A nanobody against a HicA family toxin

The nanobody covers a patch of helices, loops and strands on a type II toxin-antitoxin system HicA family toxin from Brachyspira intermedia, where leucines lie among acidic, basic and polar side chains. All structures and outcomes here are computed predictions, unverified by experiment.

Target sequence: MSKLILKDAKTIEKLLLLLELVQQRQKGSHAFYKHEDGRCTVITFHSSKVISRPLIRKILNEINLYVEEYNNLIEKL

Starting nanobody: QVQLVESGGGLVQAEGSLRLSCLVSGDTSDAIFYGWYRQAPGKQREFVARITAFGNPNYADSVRGRFTISKDNSKKTLYLQMGSLQPEDTAVYYCRLKTFGAYWGQGTQVTVSS

Backbone model:
Amino acid sequence: MSKLILKDAKTIEKLLLLLELVQQRQKGSHAFYKHEDGRCTVITFHSSKVISRPLIRKILNEINLYVEEYNNLIEKL
Amino acid sequence: QVQLVESGGGLVQAEGSLRLSCLVSGDTSDAIFYGWYRQAPGKQREFVARITAFGNPNYADSVRGRFTISKDNSKKTLYLQMGSLQPEDTAVYYCRLKTFGAYWGQGTQVTVSS
């Protein structure tokens, strides 16, 4: 079982852009991303360095990405 | 260094089926996803389907339920099985490999007559 790698919101945004999700709007600290295939998710930008493990897992579920796929990609960003 | 070669396009009647193939050669160790895109005359190229290197597929709403993307790693071939074809599916279909950049095939014409 792969350990989920934790990263900050800026790096998660790079992942979403690499996967071709496009920012639809931003309301305060909440940025909404959507793909042409209907997948969507939200990143919340706070001063904290890393996004919590439950929130990253929620994002992965919403963009249909396995943890192993995520870990492999995120280390290259 | 990666080469993508599409085949399987042609003329087909509405409600018909067609399977596109894309032969992938070269180093794919950096692959993120493989995909199919299409471009109809006078329109921008649009997303059709993608499959990640781990086999996880996603589809455009317009083709969901009608098209199936798959990959045979032993044959290094990406497939697009297209069913219930309609005239609006007429386009040049392109195979794509997404790395941190992208590679495109030359395209194969699919024409669906009514």

Numbering runs sequentially along each chain, without an antibody scheme. Mutations are always in the nanobody, and the residues they contact belong to the target. Each mutant is compared with the parent sequence, the best design so far, and its mutations are kept only if it becomes the new parent.

In CDR1, I32 packs against the target's L18 and L73. Is the I32V mutant predicted to bind more strongly?

Result: No, it appears comparable, and the parent stays. Valine reaches both leucines, and the nanobody's S29 gains a backbone hydrogen bond to K76. A slightly smaller hydrophobic group seems sufficient here.

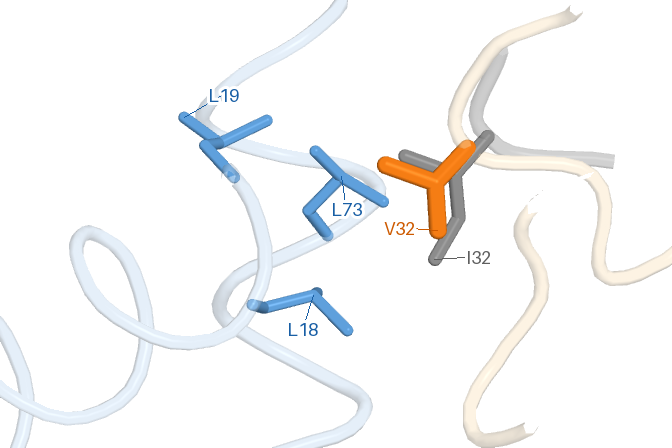
I32V near target L18, L19 and L73, with the old side chain gray, the new one orange and target residues blue. Dashes in these pictures mark polar contacts in a single prediction; the text follows the consensus of the predictions, so the two can differ.

F54 rests against the target's E68 and E69, P57 grazes N64, and R96 forms a salt bridge with E20. Are F54K, P57D and R96G together a predicted help, a hindrance, or neither?

Result: A hindrance. The model cannot place this mutant reliably. Losing an aromatic surface or the salt bridge could be responsible, but the effects cannot be separated.

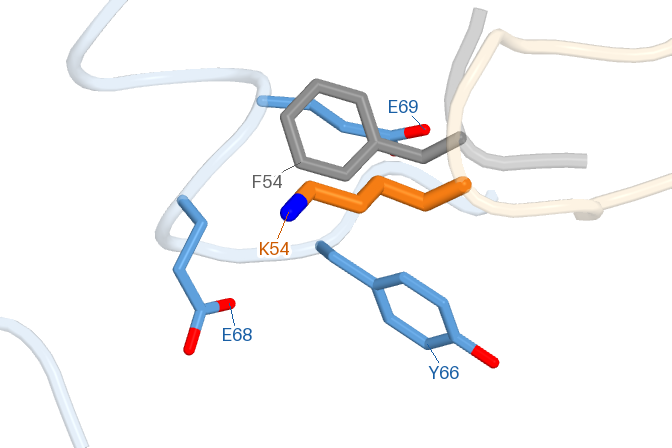
F54K with target Y66, E68 and E69.

I32 contacts the target's leucines, F33 lies against E20, and R50 pairs with E20 and hydrogen-bonds to H35, close to the like-charged R39. Is the I32E, F33K, R50N mutant modelled as a weaker or stronger partner?

Result: Much weaker, it appears, with no dependable binding pose. Replacing hydrophobic side chains with charges while removing a salt bridge plausibly undermines the interface.

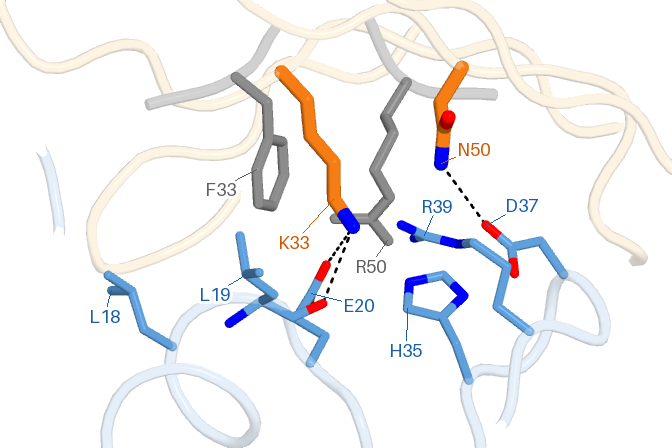
F33K and R50N with target L18, L19, E20, H35, D37 and R39.

G55, in CDR2, has no stable contact with the target. What is the expected affinity change for G55D?

Result: A large increase, and this mutant becomes the parent sequence. Aspartate makes no stable contact either, so direct interactions do not explain the gain. It may favor a useful loop shape, since the nanobody's N56, P57 and N58 all hydrogen-bond to the target's N64 in this new parent.

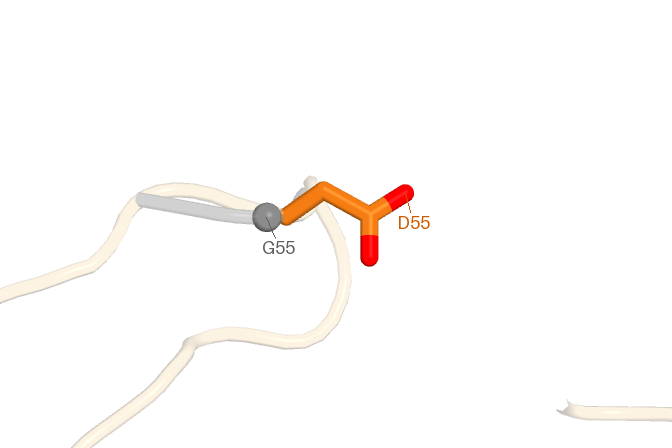
G55D, with no target residue near enough to draw.

In CDR3, K98 brushes the target's L18 and E20, F100 packs against L18 and K76, and A102 has no lasting contact. Does the K98L, F100L, A102S mutant gain or lose predicted affinity?

Result: It loses a great deal. L98 packs against L18, but neither L100 nor S102 holds a contact, and the nanobody's P57 and N58 lose interactions with N64. Leucine may be too small to replace the ring at position 100, though that mutation is not isolated.

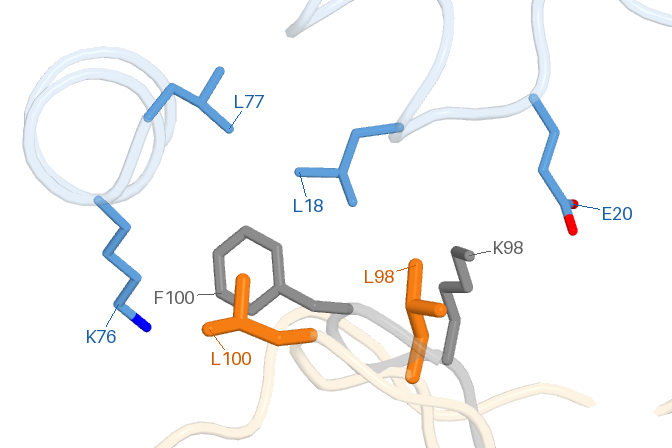
F100L and K98L with target L18, E20, K76 and L77.

T52, in CDR2, both packs against and hydrogen-bonds to the target's E69. Is T52L predicted to strengthen binding?

Result: No, it appears to weaken it. Leucine keeps the packing but has no hydroxyl to offer the carboxylate, a loss that seems to go uncompensated in this parent.

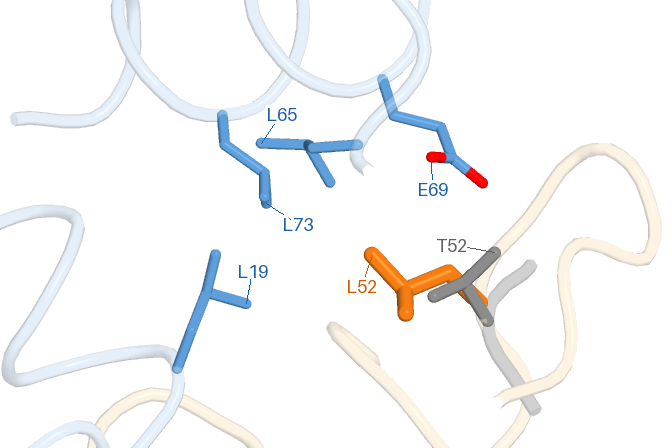
T52L with target L19, L65, E69 and L73.

N56 hydrogen-bonds to the target's N64 and E69 and lies against Y66, T99 skims L18, and F100 contacts L18 and K76. What is the computed verdict on N56D, T99E and F100Y: help, hindrance, or neither?

Result: A major hindrance, leaving no trustworthy pose. Aspartate lacks asparagine's side-chain hydrogen-bond donor and would bring negative charge near E69. That is one plausible cause, although the other mutations may contribute.

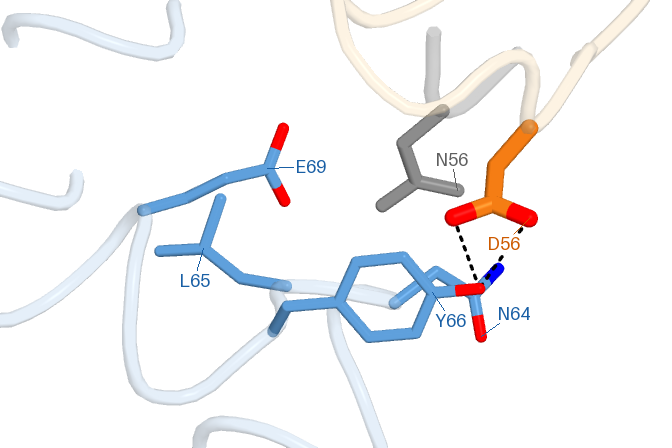
N56D with target N64, L65, Y66 and E69.

F33 packs against the target's L19 and E20, and F54 against Y66, E68 and E69. N58 touches R39 and hydrogen-bonds to N64. Do F33Y, F54V and N58Y make a weaker or stronger partner in the model?

Result: Weaker, it appears. Y33 hydrogen-bonds to E20, Y58 spreads across D37, R39 and N64, and the nanobody's K98 settles against E20, but V54 reaches only E69. The framework also suffers: Y37 loses its bond to E20, and F47 its packing on H35 and backbone bond to E36. These losses probably outweigh the additions.

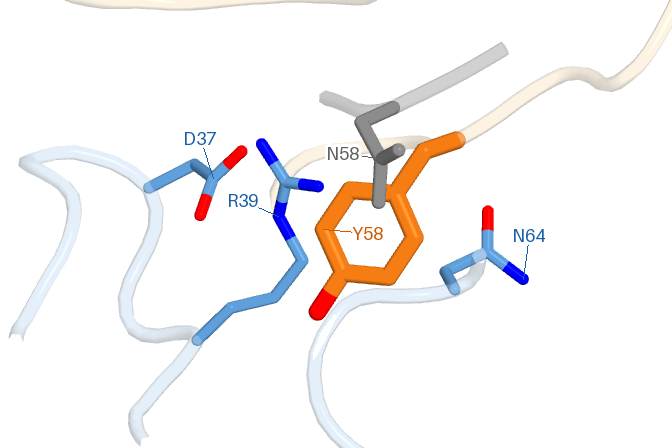
N58Y with target D37, R39 and N64.

I32 sits against the target's L18 and L73, N58 engages R39 and N64, and R96 pairs with E20. What affinity change is expected from I32P, N58M and R96Y?

Result: A large decrease, and the placement becomes uncertain. Proline may distort CDR1, while methionine and tyrosine cannot reproduce the amide's hydrogen bonding and the arginine's charge, respectively. No single culprit can be assigned.

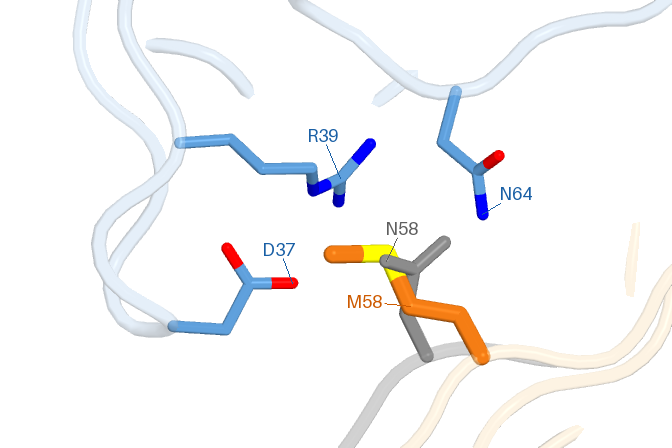
N58M with target D37, R39 and N64.

F33 meets the target's L19 and E20, F54 covers Y66, E68 and E69, and K98 only grazes L18 and E20. Is the F33Y, F54L, K98R mutant predicted to gain or lose affinity?

Result: It loses affinity. Y33 keeps L19 and hydrogen-bonds to E20, L54 retains the same neighbors, and R98 bonds to the backbone of L18. These contacts do not explain the decline, and they show that extra hydrogen bonds need not improve a design.

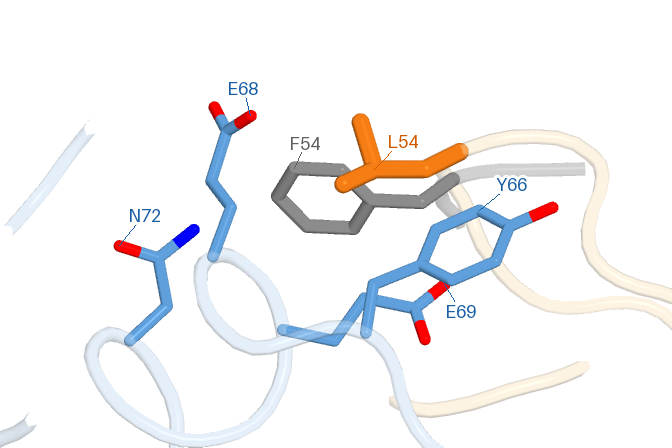
F54L with target Y66, E68, E69 and N72.

N58 packs between the target's R39 and N64, hydrogen-bonding to the latter. Is the N58Q mutant predicted to bind more strongly?

Result: No, it appears to bind far more weakly. The longer amide bonds to R39 instead, and the nanobody's P57 loses its backbone bond to N64. In this parent, the extra reach seems to loosen the loop's hold on N64.

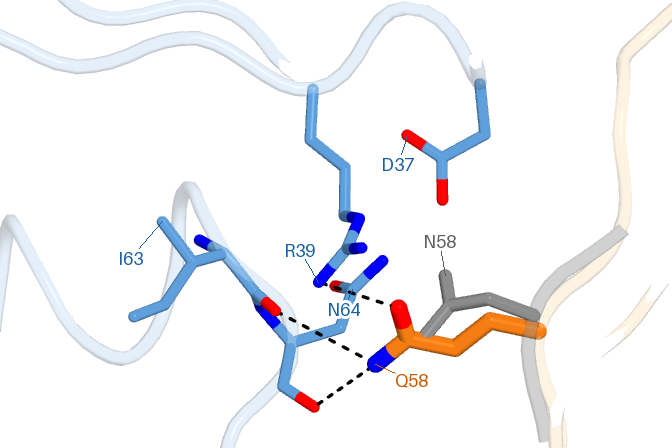
N58Q with target D37, R39, I63 and N64.

R50 now lies near the target's like-charged R39, F54 rests on Y66, E68 and E69, and N58 contacts R39 and N64. Are R50V, F54L and N58R expected to help, hinder, or do neither?

Result: They hinder. V50 has no stable contact and L54 misses E68. R58 forms a salt bridge with D37 but puts positive charge beside R39 again. The nanobody's Y37, N56 and P57 lose hydrogen bonds to E20, E69 and N64, respectively, which may cost more than the bridge returns.

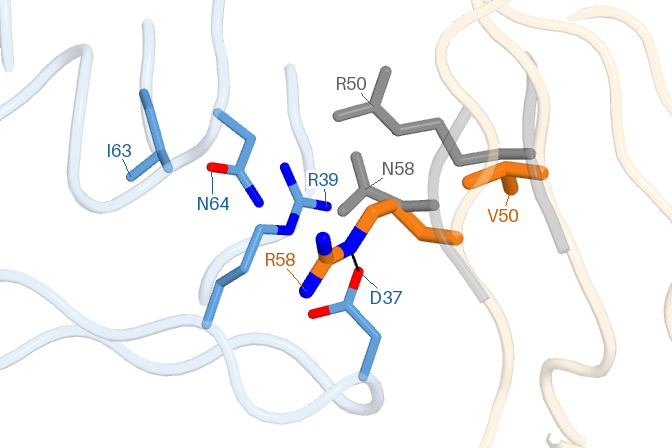
N58R and R50V with target D37, R39, I63 and N64.

The amide of N58 hydrogen-bonds to the target's N64, next to R39. Is N58H a weaker or stronger predicted partner?

Result: Weaker, it appears. Histidine packs against both residues but lacks that bond, and the nanobody's P57 loses its own bond to N64. Although the nanobody's R50 gains a hydrogen bond to H35 and a salt bridge with D37, the looser attachment to N64 seems to matter more.

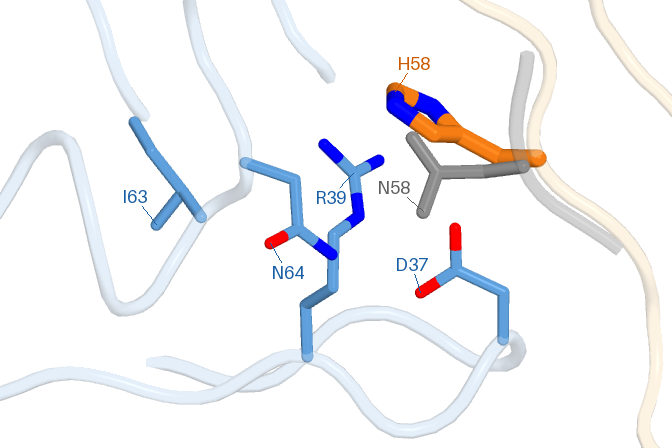
N58H with target D37, R39, I63 and N64.

T99, in CDR3, makes only glancing contact with the target's L18. What is the expected affinity change for T99I?

Result: A decrease. Isoleucine likewise only skims L18, so its added hydrophobic surface finds little to cover. The nanobody's D30 gains a salt bridge with K76, and the contacts leave the decline unexplained.

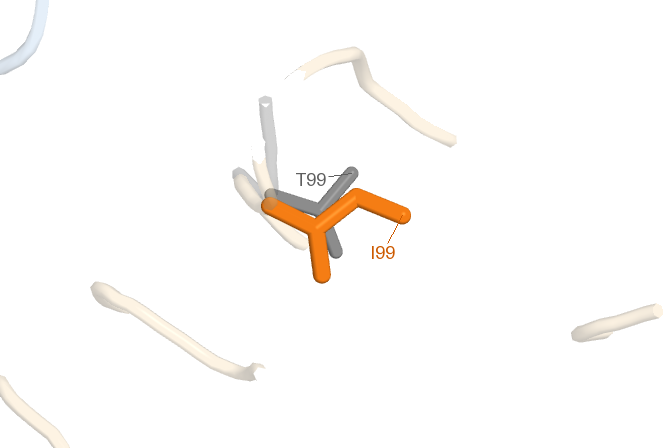
T99I, with no target residue in drawing range.

I32 contacts the target's L18 and L73, T52 hydrogen-bonds to E69, and N58 engages R39 and N64. Does combining I32V, T52L and N58Q gain or lose predicted affinity?

Result: It gains affinity and becomes the parent sequence, retaining G55D. V32 and L52 preserve the packing, while Q58 now bonds to the backbone of N64. The nanobody's R50 leaves R39 to pack against H35 and bond to the backbone of L19, although N56 and P57 each give up a bond to N64. Separately these mutations were neutral or harmful, so the benefit probably comes from a joint adjustment of the interface.

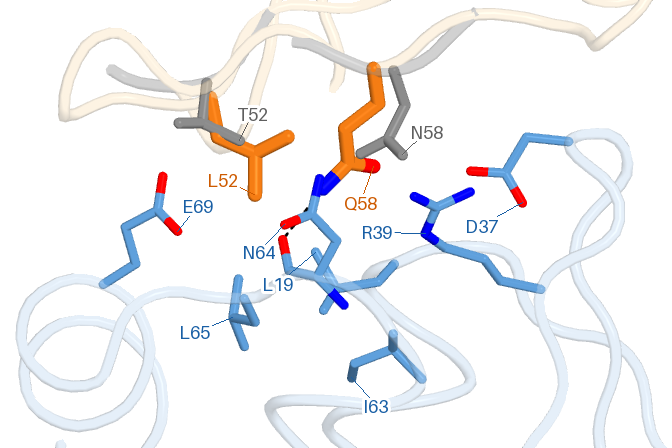
N58Q and T52L with target L19, D37, R39, I63, N64, L65 and E69.

V32 packs against the target's L18 and L73, Y59 brushes D37, and F100 lies against L18 and K76. Is the V32N, Y59L, F100L mutant predicted to bind more strongly?

Result: No, it appears to bind more weakly. N32 retains both leucines and hydrogen-bonds to K76, and the nanobody's A31 and Q58 gain backbone-mediated bonds to K76 and I63, respectively. L59 still brushes D37, but L100 only grazes L18 and L77. Lost aromatic packing, or a polar group beside the leucines, may explain the drop.

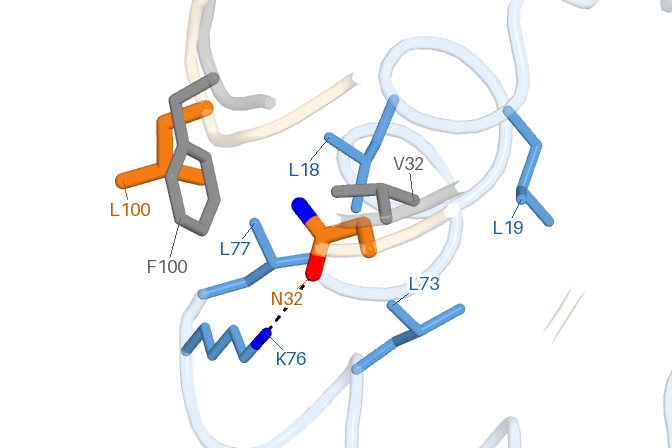
V32N and F100L with target L18, L19, L73, K76 and L77.

The best design carries I32V, T52L, G55D and N58Q. It is predicted to bind far better than the starting nanobody, with a confidently modelled interface.

Final sequence: QVQLVESGGGLVQAEGSLRLSCLVSGDTSDAVFYGWYRQAPGKQREFVARILAFDNPQYADSVRGRFTISKDNSKKTLYLQMGSLQPEDTAVYYCRLKTFGAYWGQGTQVTVSS

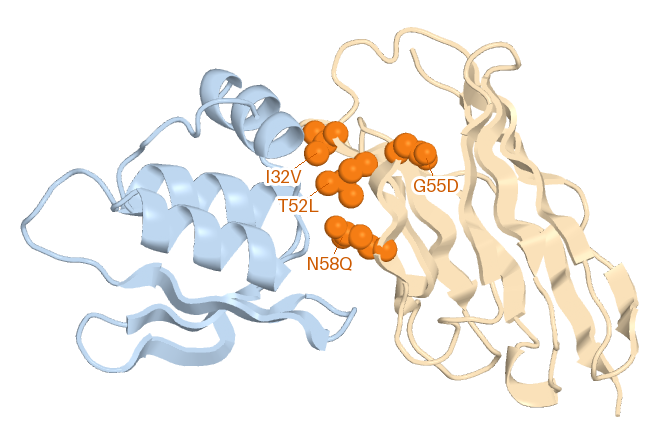
The whole final complex, with the target pale blue, the nanobody pale orange and side chains that differ from the start as orange spheres.

The predictions favor hydrophobic cover for the target's L18 and L73, with valine or isoleucine at nanobody position 32 and phenylalanine at 100, which also reaches K76. Around the target's E20, they favor the nanobody's R96 for charge pairing, Y37 for hydrogen bonding and F33 for packing. The nanobody's F47 and R50 hold the region around the target's H35.

In CDR2, they favor F54 against the target's E68 and E69, aspartate at 55 despite its lack of direct contact, and amides at 56 and 58 that bond to the target's N64. Positions 52 and 58 are best chosen together, since leucine and glutamine there succeed only in the mutant that combines them with V32.

The predictions argue against shrinking F54 or F100, removing R50 or R96, and adding charge at 32, 33 or 56, though that evidence comes from combined mutations. They also disfavor rings at 58, isoleucine at 99, and new polar contacts gained at the expense of existing packing.